# Reading a minibinder's interface with a DNA protection protein

The target is the DNA starvation/stationary phase protection protein from Mycoplasmatota, or possibly one domain of it. Its site combines helical surfaces with a neighbouring loop.

Target sequence: MKKLLERLNTLLSTLIVFQSNVKNFHWHIKGNDFFIFHKYTDKLSAQTLGFVDEVAEKLIMLDQVVETKFEKILKSSLVQQFEGEIISSKPATERIINQIEVILASCKAIQSTEDESMFLVAPLIDEIVLFFHKFLWQFKSSIQ

Starting binder, 63 residues: NEKDDLIDMALDALRTTANKGEETGDDDKGIEATNRVVELFKKVQAGEYAGISQKLDEILAAL

A model of the two together, with the target as the first chain:
């Protein structure tokens, strides 16, 4: 179970940082696609925050203490923070696509873990994968 | 096992590219390195193990 828990903690940290990045892009969007980008980043951040809670609670159900210190969360995250700055939809979308690819890689690493407790985790990971794969397709379609 | 070890190496590399991007403030360089690691991760998951460890080391050395 040790490796499964490490990979779950990595996913949790990554989702926390990603949610913050999506908010950064949501607040700073300017340009022709403002309304649709603003709307879909609002949806993306809200669902990502929901997954943060579900992954954290899954770790609690597995008798773990969840890391809440931002310095440690940043060090374990698979995605970086970005400077707060005015951004247009194309570069912001490219950053979102990049980070969703990383999230899906993290989910795949969890799914490939050989552990007897996987059946307790797998339904949640499937839900996360389903959501992010759909949003990946949508964001890729928005920039061709 | 070899697949699982390469997965862990790729996850560590992603963590390193993310932390280096923050450290330098060069967001685009961090993104580019991360994209390269994700492609290697996909190869490992598809069962392509040859040269992965070396390519990960090369990406990290170029940071």
């Amino acid at each position: 179970m040790k490796k499964l828990l490490e990979r779950l903690n990595t996913l949790l940290s990554t989702l926390i940082v990603f949610q913050s990045n999506v908010k950064n892009f949501h607040w700073h969007i300017k340009g022709n696609d403002f309304f649709i980008f603003h709307k879909y980043t609002d949806k993306l951040s809200a669902q990502t925050l929901g997954f943060v809670d579900e992954v954290a609670e899954k770790l609690i159900m597995l008798d773990q203490v969840v890391e809440t210190k931002f310095e440690k969360i940043l060090k374990s995250s698979l995605v970086q923070q970005f400077e707060g700055e005015i951004i247009s939809s194309k570069p912001a979308t490219e950053r979102i696509i990049n980070q969703i690819e990383v999230i899906l890689a993290s989910c795949k690493a969890i799914q490939s873990t050989e552990d007897e407790s996987m059946f307790l985790v797998a339904p949640l990971i499937d839900e996360i994968v389903l959501f992010f794969h759909k949003f990946l397709w949508q964001f890729k379609s928005s920039i061709q | 096992n070899e697949k699982d070890d390469l997965i862990d190496m790729a996850l560590d590399a992603l963590r390193t590219t993310a932390n280096k991007g923050e450290e330098t403030g060069d967001d685009d360089k961090g993104i580019e390195a991360t994209n390269r690691v994700v492609e290697l991760f996909k190869k490992v998951q598809a069962g392509e193990y040859a040269g992965i460890s070396q390519k990960l080391d090369e990406i990290l050395a170029a940071l």

The target's loop runs from S77 to F82 and includes the nonpolar L78. Its helices offer nonpolar V102, A105 and A109 among polar and charged residues such as K3, R7, R95, N98 and E101. The binder meets this surface with its first two helices.

All structures and outcomes here are computed, not measured. Each step mutates the incumbent, the best binder so far, and mutated positions always belong to the binder.

## L to K at position 14

Were the binder to carry L to K at position 14, how would it fare? Likely far worse than the incumbent, which stays.

In helix 1, leucine rests against target L78. Lysine keeps that contact and hydrogen-bonds to the target backbone at K75 and S77, but binder L11, R15 and D27 each lose an interaction. The new bonds probably cannot repay the cost of putting a charge on a nonpolar patch.

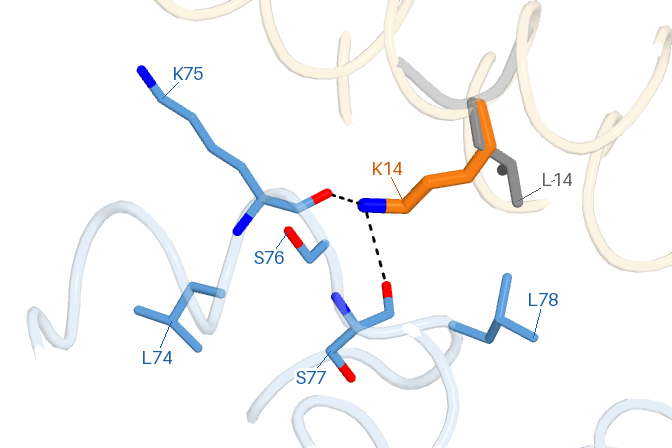
L to K at position 14 near target L74 to L78, with the old binder laid onto the new pose, the old side chain gray, the new one orange and target residues blue. Here and below, any dashes link polar atoms that lie close in one sampled model; some don't hold up in repeat predictions, and the text doesn't count them.

## T to S at position 34

Is T to S at position 34 a good idea or a bad one? A good one: predicted affinity rises, and the mutation is carried forward.

In helix 2, threonine only grazes target N98 and V102, whereas serine hydrogen-bonds to N98. Binder N35 also settles against that residue, and binder D27 gains a salt bridge to target R95. Shedding the methyl group may let the hydroxyl turn toward its partner.

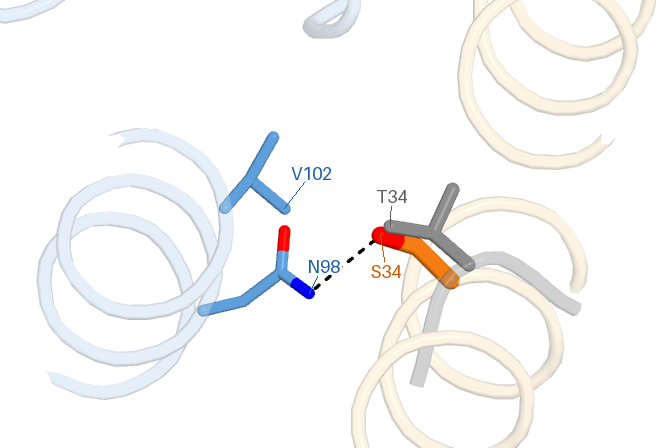
T to S at position 34, with target N98 and V102.

## L to I at position 14, A to D at position 18

What should we expect from L to I at position 14 with A to D at position 18? Binding is expected to diminish greatly, so neither is kept.

Both helix 1 positions retain their target partners: L78 and V102 for position 14, V79 and Q80 for position 18. Nearby contacts shift, and binder R15 loses its hydrogen bond to target T10. Aspartate may be costly to bury against the loop, though isoleucine's branching could also contribute.

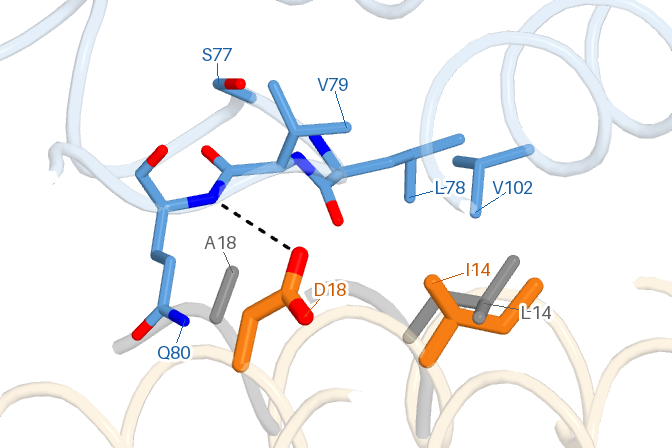
L to I at position 14 and A to D at position 18, with target L78, V79, Q80 and V102.

## E to H at position 22, S to T at position 34

How would the binder fare with E to H at position 22 and S to T at position 34? Likely on par with the incumbent, which remains.

Histidine, in helix 1, lies against target L74, Q80 and Q81 but lacks glutamate's hydrogen bond to the Q81 backbone. Threonine gives up the bond to target N98. The added packing may offset these losses.

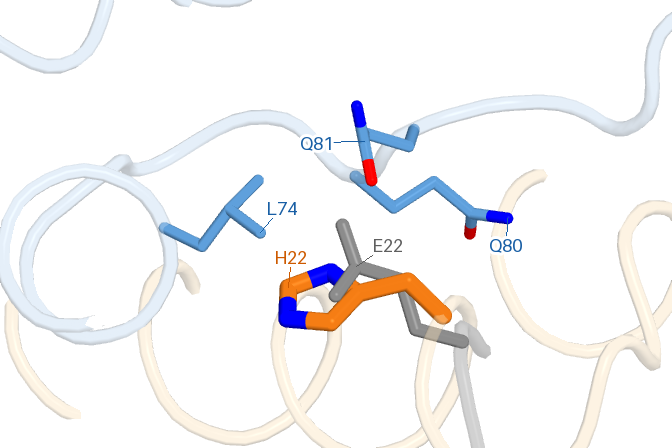
E to H at position 22, with target L74, Q80 and Q81.

## I to D at position 7, L to A at position 11

Good idea or bad: I to D at position 7 with L to A at position 11? Bad; predicted binding drops, and the pair is discarded.

Both original helix 1 residues press on target A109, while their replacements scarcely reach the target. Binder K3 gains a hydrogen bond to target S112 as binder Q45 loses one. Lost nonpolar packing is a plausible cause, though the two mutations cannot be separated.

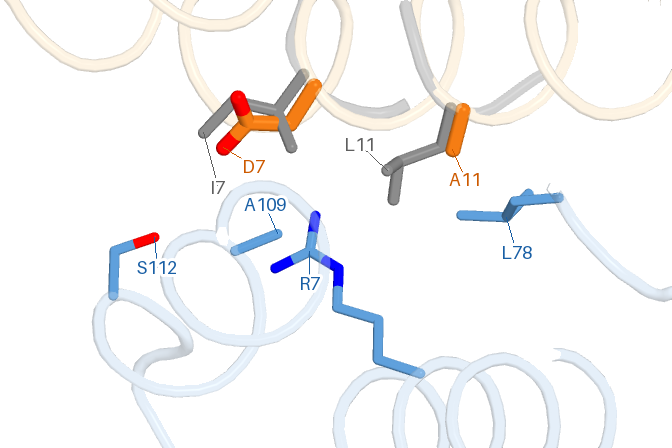
I to D at position 7 and L to A at position 11, with target R7, L78, A109 and S112.

## F to Y at position 41

In short, what is the expected effect of F to Y at position 41? No appreciable effect is predicted, so phenylalanine stays.

This helix 2 ring covers target A105, K108 and A109. Tyrosine packs only against A105, but hydrogen-bonds to the backbone there and at A109. Binder L11 and V38 lose packing too, so polar gains may roughly balance nonpolar losses.

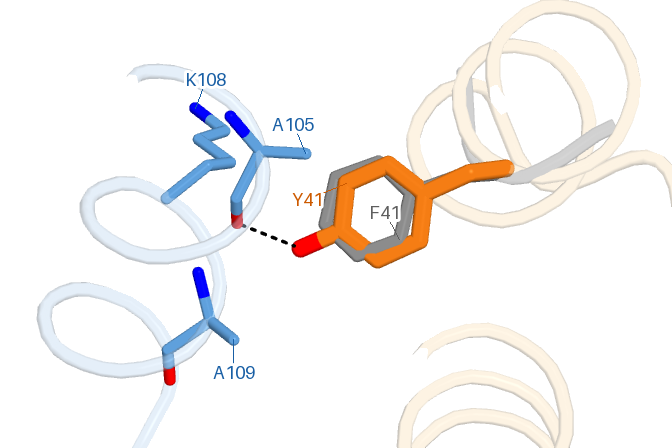
F to Y at position 41, with target A105, K108 and A109.

## L to E at position 14, G to L at position 21

Were we to combine L to E at position 14 with G to L at position 21, how would the binder compare? Likely worse, leaving the incumbent in place.

Glutamate still meets target L78 and V102, and position 21 still only brushes target Q80. As with lysine, a charge at position 14 seems a poor match for nonpolar neighbours, although the bulk at position 21 may matter too.

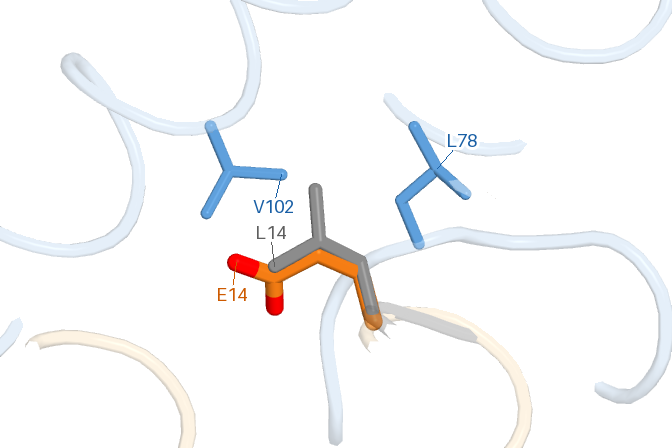
L to E at position 14, with target L78 and V102.

## L to D at position 11

Is L to D at position 11 a good move or a bad one? A bad one; modelled binding drops, and leucine stays.

The side chain trades target A109 for L78, binder I7 also leaves target A109, and binder D4 loses its salt bridge to target K3. Together with the earlier alanine variant, this suggests that position 11 needs nonpolar bulk to seat helix 1.

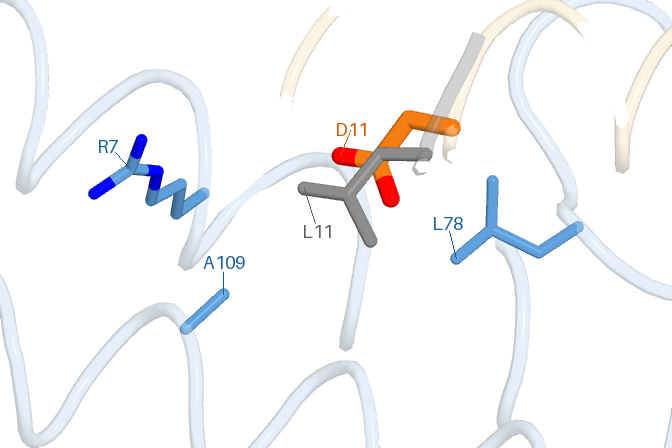
L to D at position 11, with target R7, L78 and A109.

## D to A at position 27, Q to M at position 45

What should D to A at position 27 and Q to M at position 45 do to binding? They are expected to enhance it, and both join the incumbent.

Both sit in helix 2. Alanine keeps aspartate's contact with target F82, gives up its bonds to target Q80 and R95, and removes a negative charge near target E85. Methionine stays against target K108 but loses glutamine's hydrogen bond to target S112. Less repulsion or better nonpolar packing could explain the gain; this step cannot tell us which.

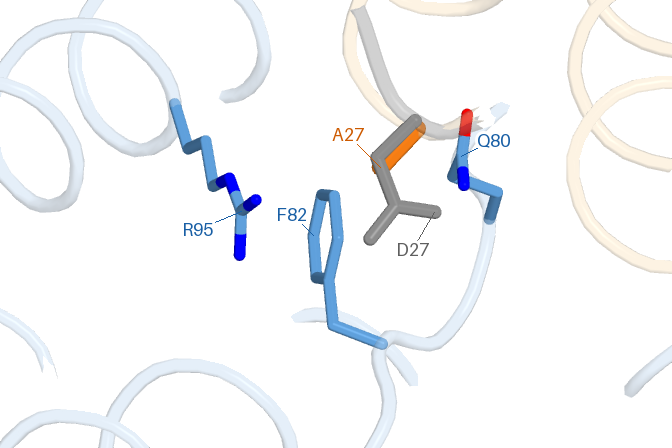
D to A at position 27, with target Q80, F82 and R95.

## E to S at position 32, Q to E at position 54

How would a binder with E to S at position 32 and Q to E at position 54 fare? Likely level with the incumbent, so neither is adopted.

These positions, in helices 2 and 3 respectively, have no lasting contact with the target before or after, which probably explains the tie.

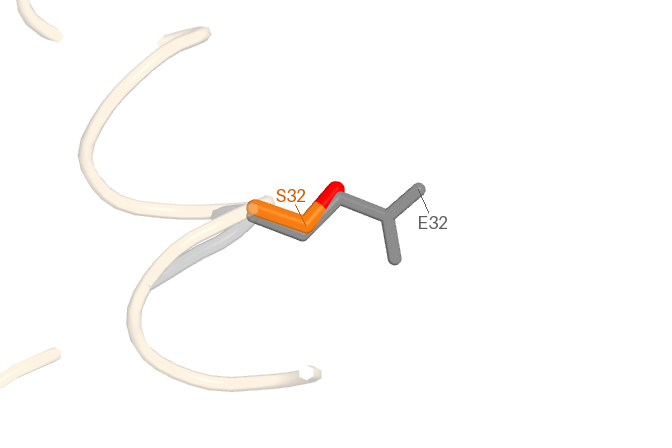
E to S at position 32, with no target residue close enough to draw.

## V to I at position 38

And V to I at position 38: good or bad? Neither, really. Predicted binding holds steady, and valine stays.

Either side chain reaches from helix 2 to target E101 and V102. The extra carbon apparently fits but finds no new partner.

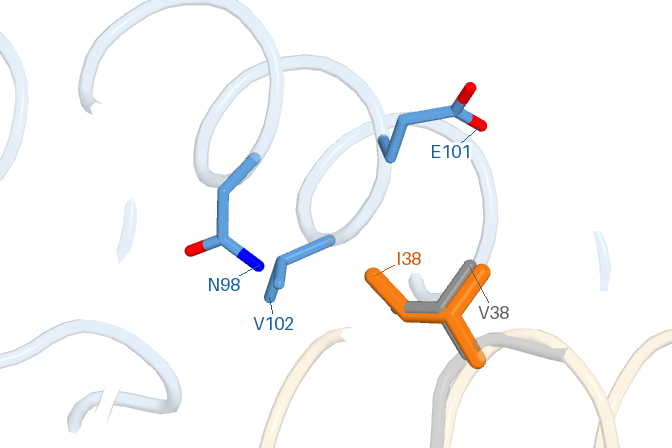
V to I at position 38, with target N98, E101 and V102.

## A to D at position 27, D to E at position 28

What effect do we expect from A to D at position 27 with D to E at position 28? Essentially none is predicted, and the incumbent stands.

Aspartate regains its bonds to target Q80 and R95, along with the like charge near target E85. Position 28 loses its faint contact with target R95. Since restoring aspartate shows no clear cost, methionine may have supplied the earlier gain, though the second mutation clouds that inference.

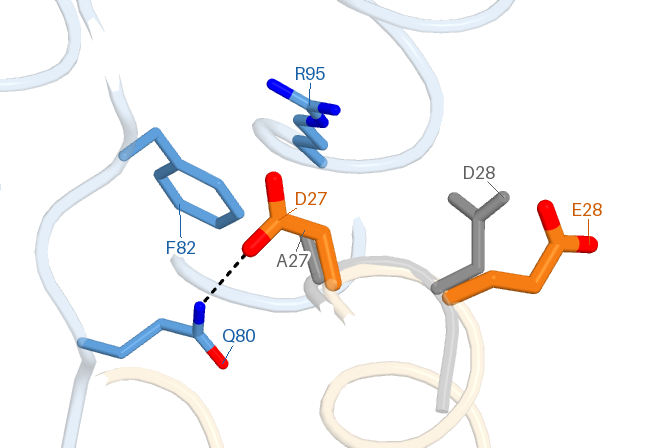
A to D at position 27 and D to E at position 28, with target Q80, F82 and R95.

## G to A at position 21, E to N at position 22

Were the binder to carry G to A at position 21 and E to N at position 22, how would it fare? Likely better, and it becomes the incumbent.

Alanine rests on target Q80, which glycine hardly reaches. Asparagine stops packing against target Q81 but keeps the hydrogen bond to its backbone. Binder A27 and I31 also gain contacts with target Q80. A closer fit to the loop, or alanine's preference for helices, may be responsible, but neither mutation can take the credit alone.

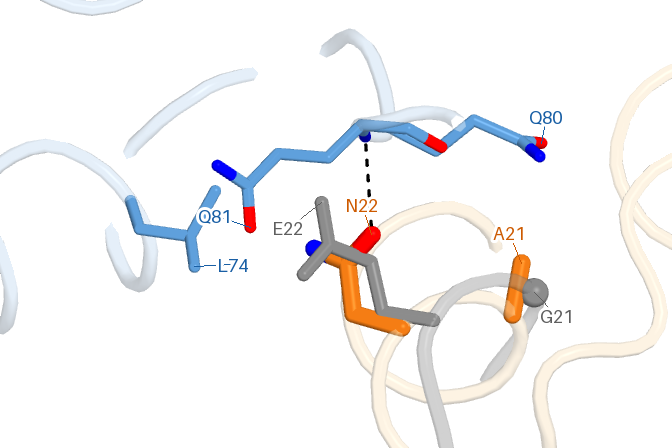
G to A at position 21 and E to N at position 22, with target L74, Q80 and Q81.

## R to M at position 15, K to H at position 42

Is R to M at position 15 with K to H at position 42 a good trade or a bad one? Neither; computed binding holds steady, and the incumbent stays.

Methionine keeps arginine's packing with target S76 and L78 but loses the K75 contact and the hydrogen bonds. Histidine gives up lysine's salt bridge to target E101. These polar links may be worth little, perhaps because water competes for them.

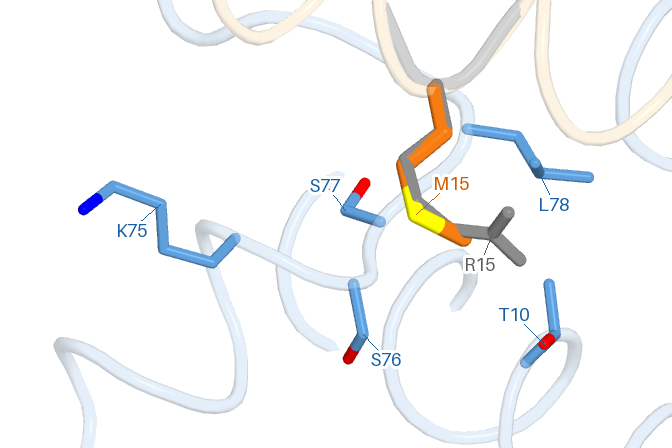
R to M at position 15, with target T10 and K75 to L78.

## L to V at position 14, N to Q at position 19

What is the expected effect of L to V at position 14 with N to Q at position 19? Binding is predicted to be much the same, so neither is kept.

Valine still contacts target L78 and V102. Glutamine preserves helix 1's hydrogen bond to the target K75 backbone, though not the packing there. Position 14 seems to tolerate a smaller nonpolar residue, at least in this pairing.

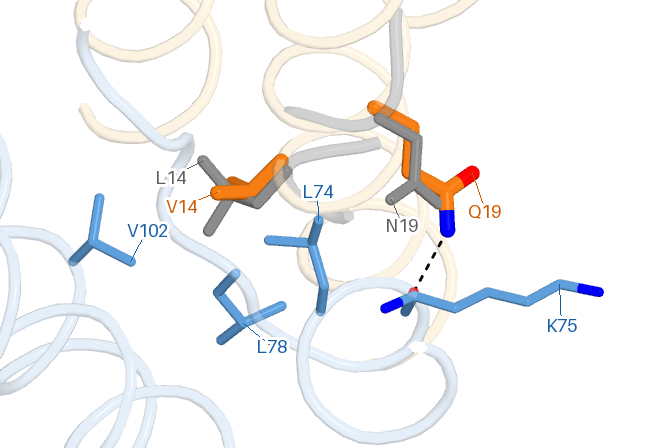
L to V at position 14 and N to Q at position 19, with target K75, L78 and V102.

## D to E at position 28

How would D to E at position 28 fare alone? Likely on par with the incumbent, which is retained.

Aspartate only skims target R95, while the longer glutamate forms a salt bridge with it. The cost of pinning a flexible side chain may cancel the attraction.

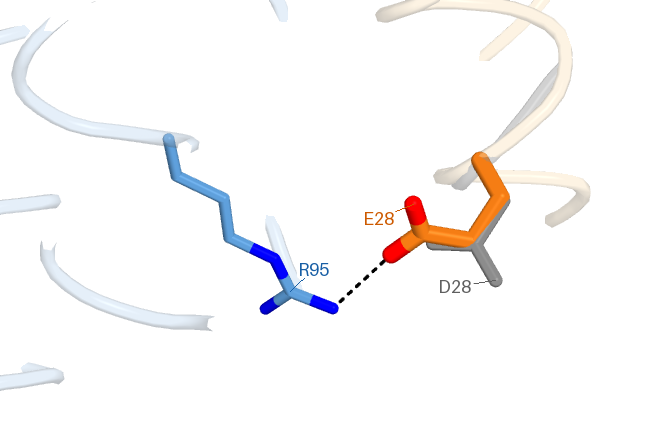
D to E at position 28, with target R95.

## What the predictions favor

The best design ranks far above the start in predicted binding. It carries G to A at position 21, E to N at position 22, D to A at position 27, T to S at position 34 and Q to M at position 45.

Final sequence: NEKDDLIDMALDALRTTANKANETGDADKGIEASNRVVELFKKVMAGEYAGISQKLDEILAAL

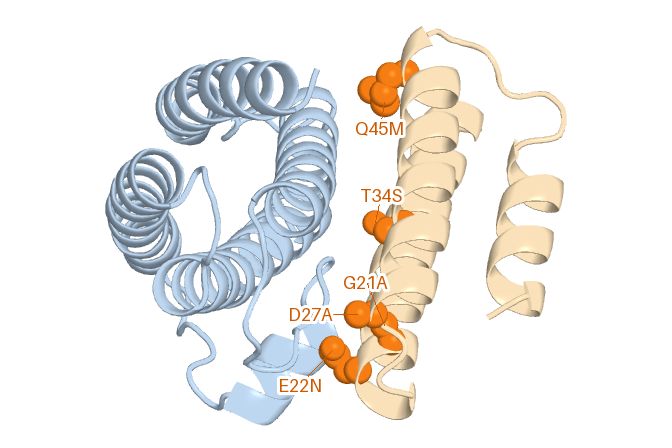
The whole final complex, with the target pale blue, the binder pale orange and side chains that differ from the start as orange spheres.

On binder helix 1, the predictions favor nonpolar side chains at positions 7, 11 and 14, covering target A109, L78 and V102. Along the target loop they favor alanine at position 18 and the pairing of alanine at 21 with asparagine at 22. On helix 2, they favor serine at 34 to bond with target N98, valine or isoleucine at 38, an aromatic ring at 41, and methionine at 45 alongside alanine at 27, though the case for that alanine is weaker.

They argue against charge at positions 11 and 14 and, less certainly, at 7 and 18. Above all, they discourage disturbing those nonpolar contacts for an extra hydrogen bond or salt bridge, which often brings no predicted gain.